Client: The target is ATP-dependent DNA helicase RecG from Tessaracoccus.

Target sequence: MNQSLGGRLKRWFLPDPQTVRDPFQGMDATPIASAAPRTRVTIAGRAHGLRTNPDTGWFEAELTDATGTVRIIWMGRGHLECLHEGALMSASGRLAPEGGELVLFNPEFSVLPD

Starting minibinder: QEEVEIDFSSLSEDEKLSDKQWKKLRRILKKAYPSMDDEDIKDFIKYLRSNNKSRYKISIDKNGKLYMEKLPQ

Predicted complex (target, then binder):
């Protein structure tokens, strides 16, 4: 076998290490920057800003991927024991454009192993 | 000040809210979250129906603050 081709060819067949280490590999998730309001999406990322809104008593979180942030509002729930700051999660629902940001109301969600 | 009571414990999965309950719920939710459309409200109803077959009072005050209270049977 002749291996005298330049180093560019041997790099072309290597897998992208970032793709292999994506914990959401194989998940049909939409990047937040590509998500359109009024569409049904699955978003995956890390949850931050966990709080109970003092005006409603309802639990909120910010779900962040590499491209943006979506706010989640669980109407009728004061807290979620399964969710912690920085948790890896997915959420599915219909995006709403609320006050210049994207919101998911009462999504179906899963906390993923990290 | 506006409110609606919905008893999901008595509704089958195929039953719909009465027109009166629907109109009240829609008005209340849109005051609190103007971006919610009818499809979002239907998803909210589906969420409540599948998570807990309970009786709820959903209300909004004059400042647009939304309340949801689980009622005893």
């Amino acid at each position: 076998m002749n291996q005298s081709l330049g180093g560019r060819l041997k790099r072309w067949f290597l897998p992208d290490p970032q793709t292999v280490r994506d914990p959401f590999q194989g998940m049909d998730a939409t990047p937040i920057a590509s998500a359109a309001p009024r569409t049904r999406v699955t978003i995956a990322g890390r949850a931050h800003g966990l709080r109970t809104n003092p005006d409603t008593g309802w639990f909120e979180a910010e779900l962040t991927d590499a491209t943006g942030t979506v706010r989640i509002i669980w109407m009728g729930r004061g807290h979620l024991e399964c969710l912690h700051e920085g948790a890896l999660m997915s959420a599915s629902g219909r995006l709403a454009p609320e006050g210049g940001e994207l919101v998911l109301f009462n999504p179906e969600f899963s906390v993923l192993p990290d | 000040q506006e409110e609606v009571e919905i008893d999901f414990s008595s509704l089958s999965e195929d039953e719909k809210l009465s027109d009166k309950q629907w109109k009240k719920l829609r008005r209340i939710l849109k005051k609190a979250y103007p971006s919610m459309d009818d499809e979002d409200i239907k998803d909210f109803i589906k969420y409540l129906r599948s998570n807990n077959k309970s009786r709820y009072k959903i209300s909004i005050d004059k400042n647009g603050k939304l309340y949801m209270e689980k009622l005893p049977q």

Consultant: Every structure and outcome here comes from prediction, with no affinity measured.

Client: What does N51E do in the binder's second helix?

Consultant: N51 has no consistent target contact. The mutation is predicted to be tolerated, and the parent stays. The glutamate only grazes target R77, probably too little for their opposite charges to matter.

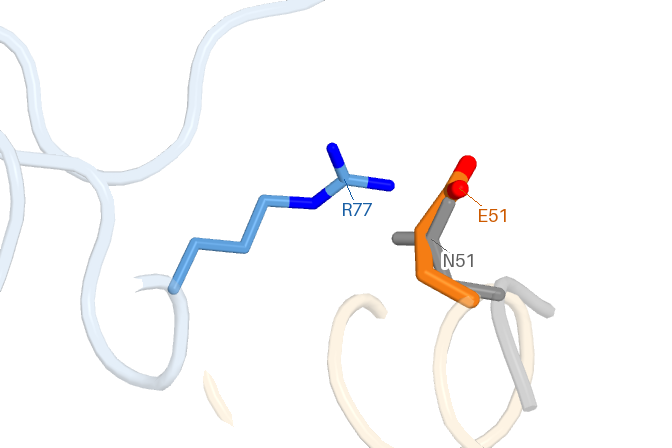
N51E near target R77, with the old side chain gray, the new one orange and target residues blue. The close-ups each come from a single predicted structure, whose polar contacts are dashed; only those that persist from model to model count as bonds in the text.

Client: And Y33S, in the binder's loop?

Consultant: Y33 rests against target W58, I73, M75, E98 and F105. Predicted affinity falls, and no reliable pose emerges. Serine is probably too small and polar for this largely hydrophobic patch.

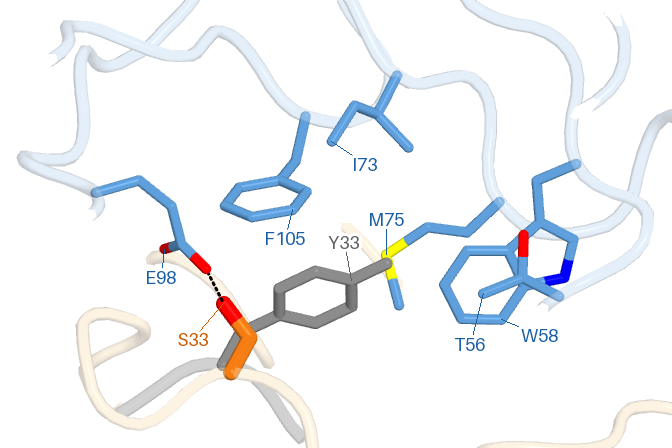
Y33S with target W58, I73, M75, E98 and F105.

Client: What about Y33L?

Consultant: Replacing the same ring with leucine is predicted to be advantageous, making this the parent. L33 touches target M75 and F105, while binder Y47 gains a hydrogen bond to the M75 backbone. Leucine may preserve enough hydrophobic contact while letting its neighbors settle.

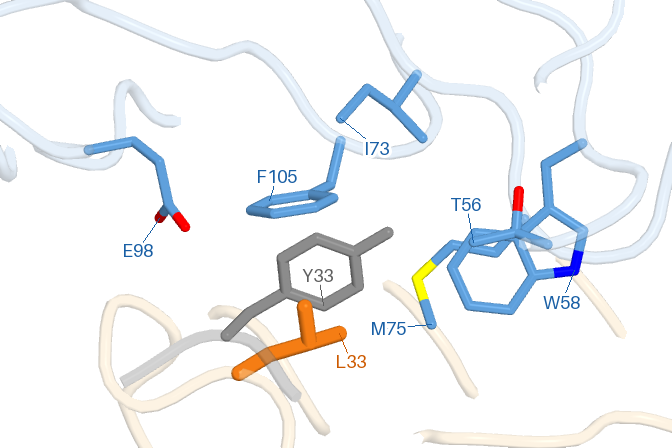
Y33L with target W58, M75 and F105.

Client: How does M36R fare in that loop?

Consultant: M36 lies against target F105. Predicted affinity rises, and R36 is carried forward. It still meets F105, plausibly through its aliphatic stem. Binder E39 gains a salt bridge to target R40, which may help, although binder D37 loses its packing against target R38.

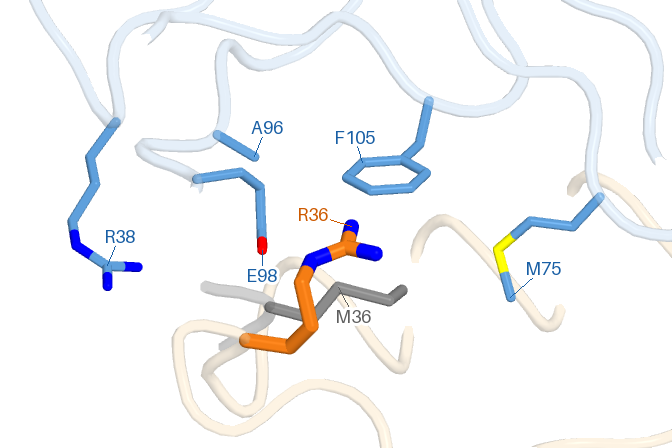
M36R with target R38, E98 and F105.

Client: Suppose R36Q comes with E39P, F44H and K46F in helix 2?

Consultant: On the target, R36 meets F105, E39 meets R40 and R94, F44 meets M75, and K46 skims E108. Predicted affinity falls sharply, with no dependable pose. Proline removes a salt bridge and may disturb the helix, but no single mutation can be blamed.

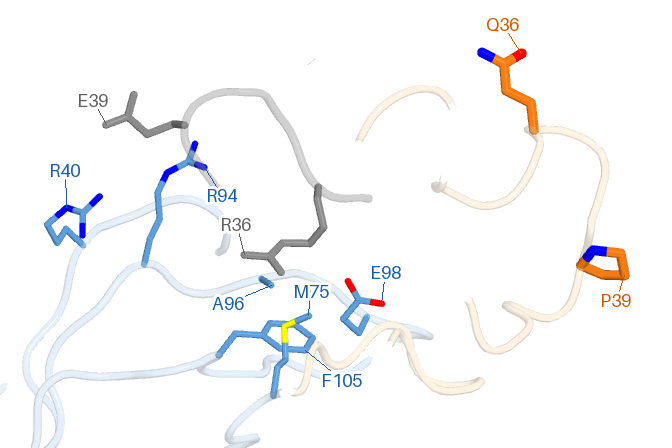
R36Q and E39P overlaid on the parent's pose, near target R40, R94 and F105.

Client: What happens with M68Q in strand 3?

Consultant: M68 sits against target M75 and G76. The mutation is predicted to be very damaging, leaving the binder's placement uncertain. This parent may depend on that nonpolar contact.

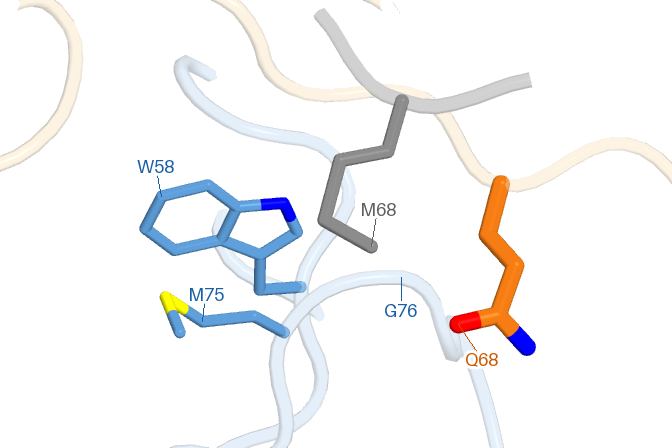
M68Q with target W58, M75 and G76.

Client: And L29N in helix 1, with D37A, D43N and K46A?

Consultant: D37 forms salt bridges with target R38 and R94, and D43 with target R40. L29 and K46 brush target M75 and E108, respectively. Predicted affinity falls steeply, and no pose is trustworthy. Removing acids that face arginines is a plausible cause.

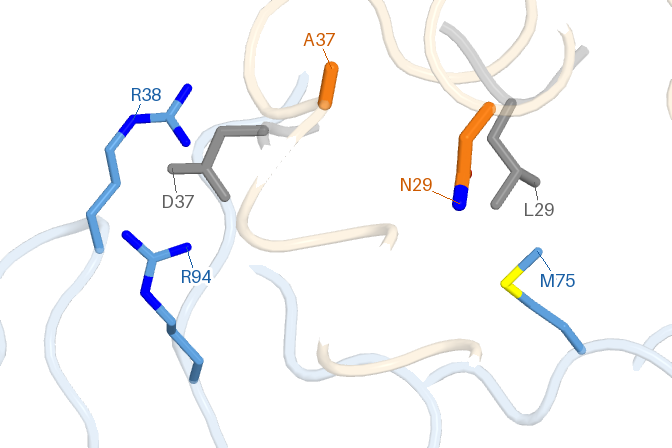
D37A and L29N overlaid on the parent's pose, near target R38, M75 and R94.

Client: What about Y47A in helix 2?

Consultant: Y47 hydrogen-bonds to the target's M75 backbone and leans on its N106. Alanine is predicted to be highly damaging. The pose is unresolved, but a methyl group presumably replaces neither interaction.

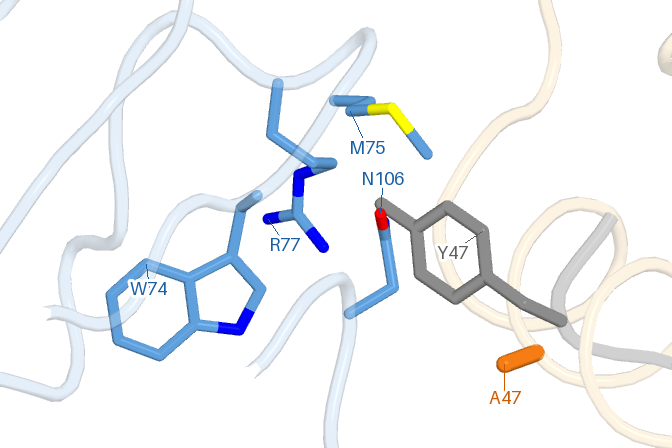
Y47A with target M75 and N106.

Client: How about L29M, D40Y, F44L and Y47Q together?

Consultant: D40 pairs with target R38 and R94, while the other three contact target M75, L29 only faintly. Predicted affinity falls a long way. The binder sits differently, with Q47 on target A96 and F105, L44 on target M75 and F105, and M29 and Y40 hardly engaged. The lost salt bridges and hydrogen bond may contribute.

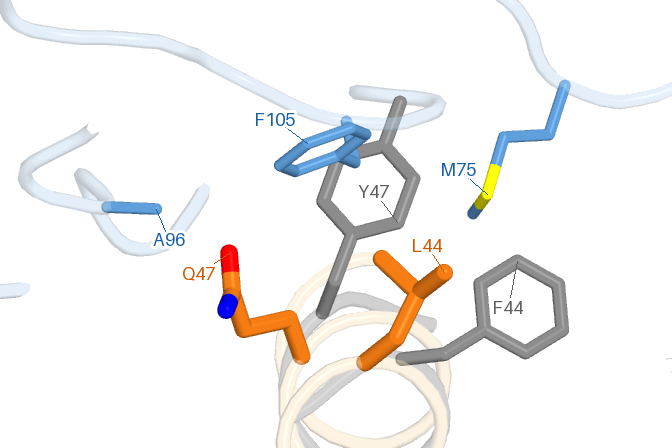
Y47Q and F44L near target M75, A96 and F105, with the parent overlaid on the new pose.

Client: And D37F alone?

Consultant: This loop aspartate pairs with target R38 and R94. Phenylalanine is predicted to be severely damaging and yields no credible pose. The arginines probably favor a negative charge here.

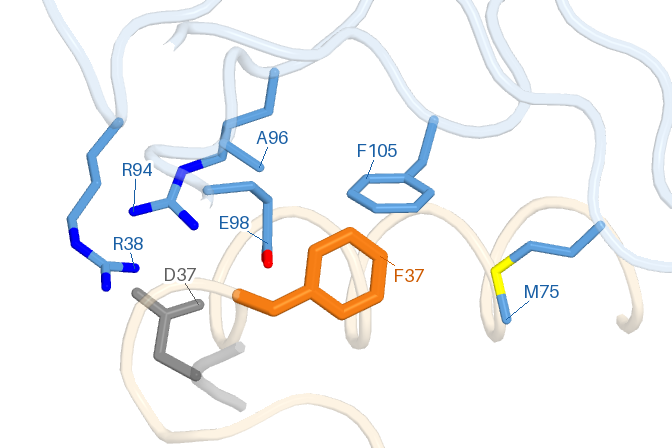
D37F overlaid on the parent's pose, near target R38 and R94.

Client: What does the reversion L33Y do?

Consultant: In this parent, L33 touches target M75. Predicted affinity falls markedly. Tyrosine reaches target W58, M75, E98 and F105, but binder Y47 loses its hydrogen bond and binder M68 its contact with M75. In this setting, the larger ring may displace its neighbors.

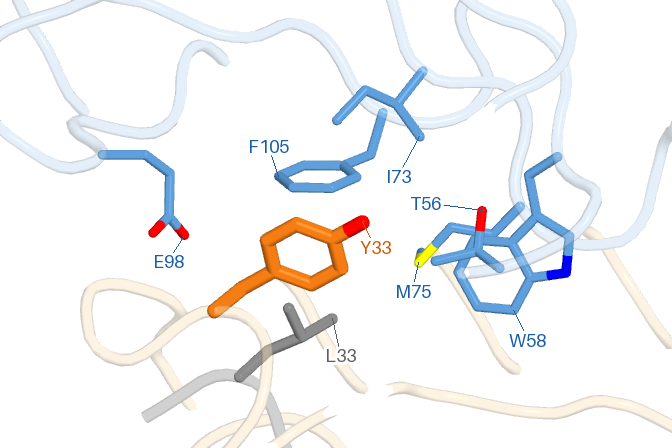
L33Y with target W58, M75, E98 and F105.

Client: What of R36Y, D37E, E39K and D43V?

Consultant: R36 contacts target F105, and the three acids pair with target R38, R40 and R94. The combination is predicted to be strongly damaging, without a reliable pose. Losing two acids and putting lysine near arginines could explain it.

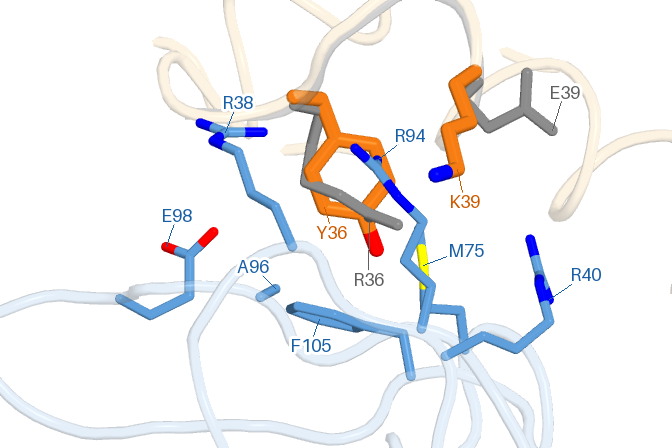
R36Y and E39K overlaid on the parent's pose, near target R40, R94 and F105.

Client: And L29W, E39D, F44Y and M68Y?

Consultant: L29, F44 and M68 gather around target M75, and E39 reaches target R40 and R94. Predicted affinity falls heavily. Three larger side chains might crowd M75, though there is no dependable pose to show it.

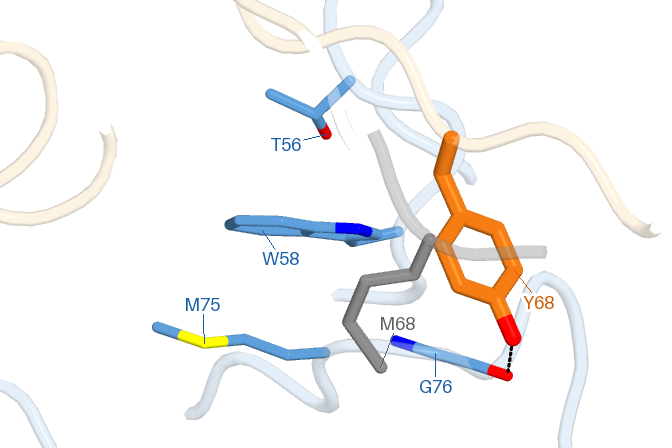
M68Y with target W58, M75 and G76.

Client: What does L29M do by itself?

Consultant: L29 only brushes target M75. Predicted affinity is about level, so the parent still carries just Y33L and M36R. Methionine makes the same faint contact, probably why little changes.

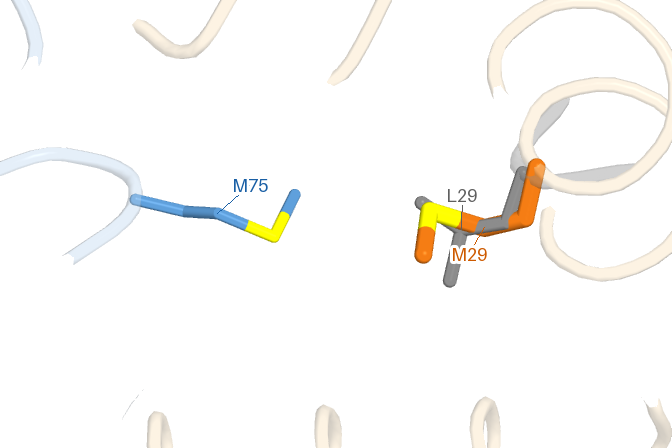
L29M beside target M75.

Client: How about L33Y, R36I, D37E and M68Q?

Consultant: On the target, L33 touches M75, R36 touches F105, D37 pairs with R38 and R94, and M68 meets M75 and G76. Predicted affinity rises greatly, and this variant becomes the parent.

The pose shifts. Y33 now meets target I73, E98 and F105, I36 covers target M75 and F105, and E37 keeps the salt bridge to target R94. Q68 touches target T56, hydrogen-bonds to target W58 and makes a backbone-to-backbone hydrogen bond with target D55. Binder D43 loses its salt bridge.

L33Y and M68Q are each predicted to be very damaging alone, so their effects depend on context. The shift may give them suitable partners, but no mutation can take sole credit.

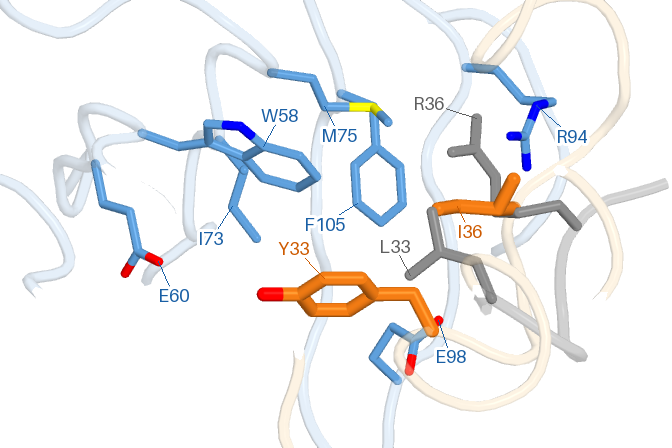
R36I and L33Y with target I73, M75, E98 and F105.

Client: What follows from I36F, D43E, Y47K and L66V?

Consultant: I36 meets target M75 and F105, D43 target N106, Y47 target G76 and R77, and L66, in strand 3, target T56 and W58. The set is predicted to be very damaging. F36 and V66 keep those partners, but K47 moves to N106, which E43 now only skims. Binder Y33 trades target I73 for W58, suggesting a disturbed fit.

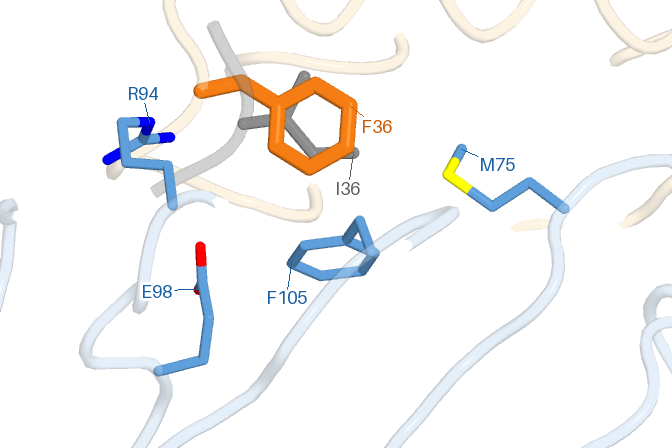
I36F with target M75 and F105.

Client: And I36H alone?

Consultant: I36 lies across target M75 and F105. Predicted affinity falls sharply. Histidine touches both, but binder D40 loses target F105, D43 loses target N106, and S35 swaps a hydrogen bond from target E98 to P97. A polar ring may fit here less well than an aliphatic chain.

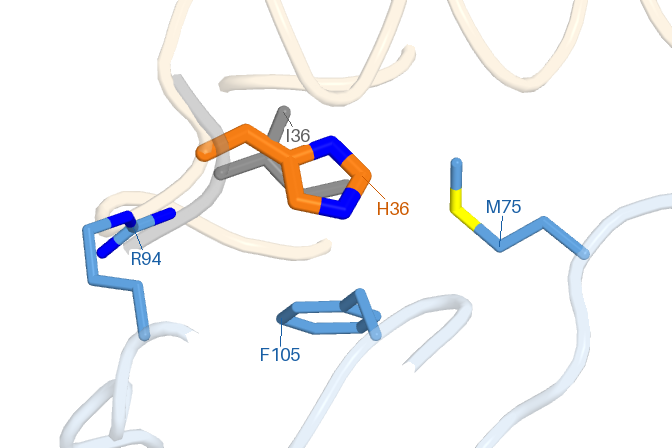
I36H with target M75, R94 and F105.

Client: What about Y67F in strand 3?

Consultant: Y67 rests on target D55. The mutation is predicted to be tolerated, leaving the parent unchanged. Phenylalanine keeps the contact, so the hydroxyl seems dispensable.

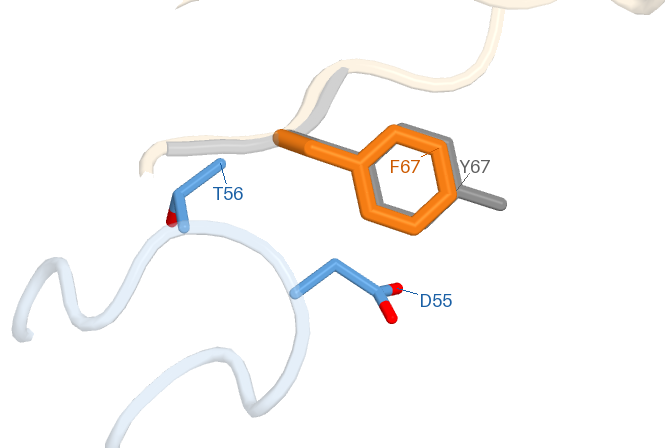
Y67F with target D55 and T56.

Client: Which design is best overall?

Consultant: The one with M36I, D37E and M68Q relative to the start, with Y33 restored. Its predicted affinity is far higher than the starting design's, and its interface is confidently modelled.

Final sequence: QEEVEIDFSSLSEDEKLSDKQWKKLRRILKKAYPSIEDEDIKDFIKYLRSNNKSRYKISIDKNGKLYQEKLPQ

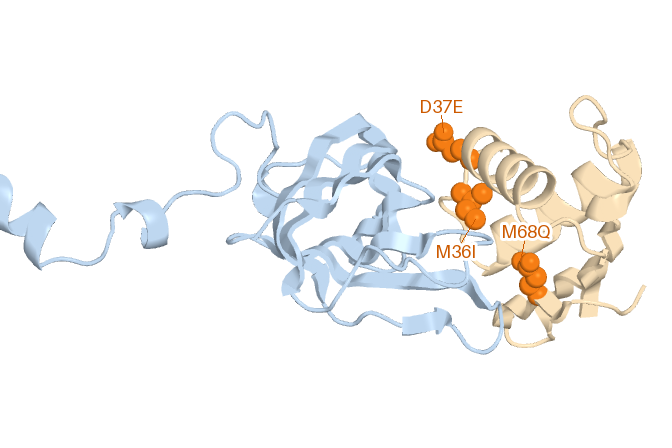
The final complex, with the target pale blue, the binder pale orange and side chains that differ from the start as orange spheres.

Client: So what does this target want from a binder?

Consultant: The predictions favor hydrophobic cover for target W58, I73, M75 and F105, supplied by binder Y33, I36, F44 and L66. They also favor acids at binder positions 37, 39 and 40, facing target R94 and R40. Around these, binder S35 hydrogen-bonds to target R94 and E98, Y47 lies against target G76 and R77, and Q68 hydrogen-bonds to target D55 and W58.

They disfavor serine at binder position 33, histidine at 36, phenylalanine at 37, alanine at 47, and combinations that strip away the acids. Positions 33, 36, 37 and 68 are best judged together, since L33 and M68 are favored alongside R36 and D37, while Y33 and Q68 do well alongside I36 and E37.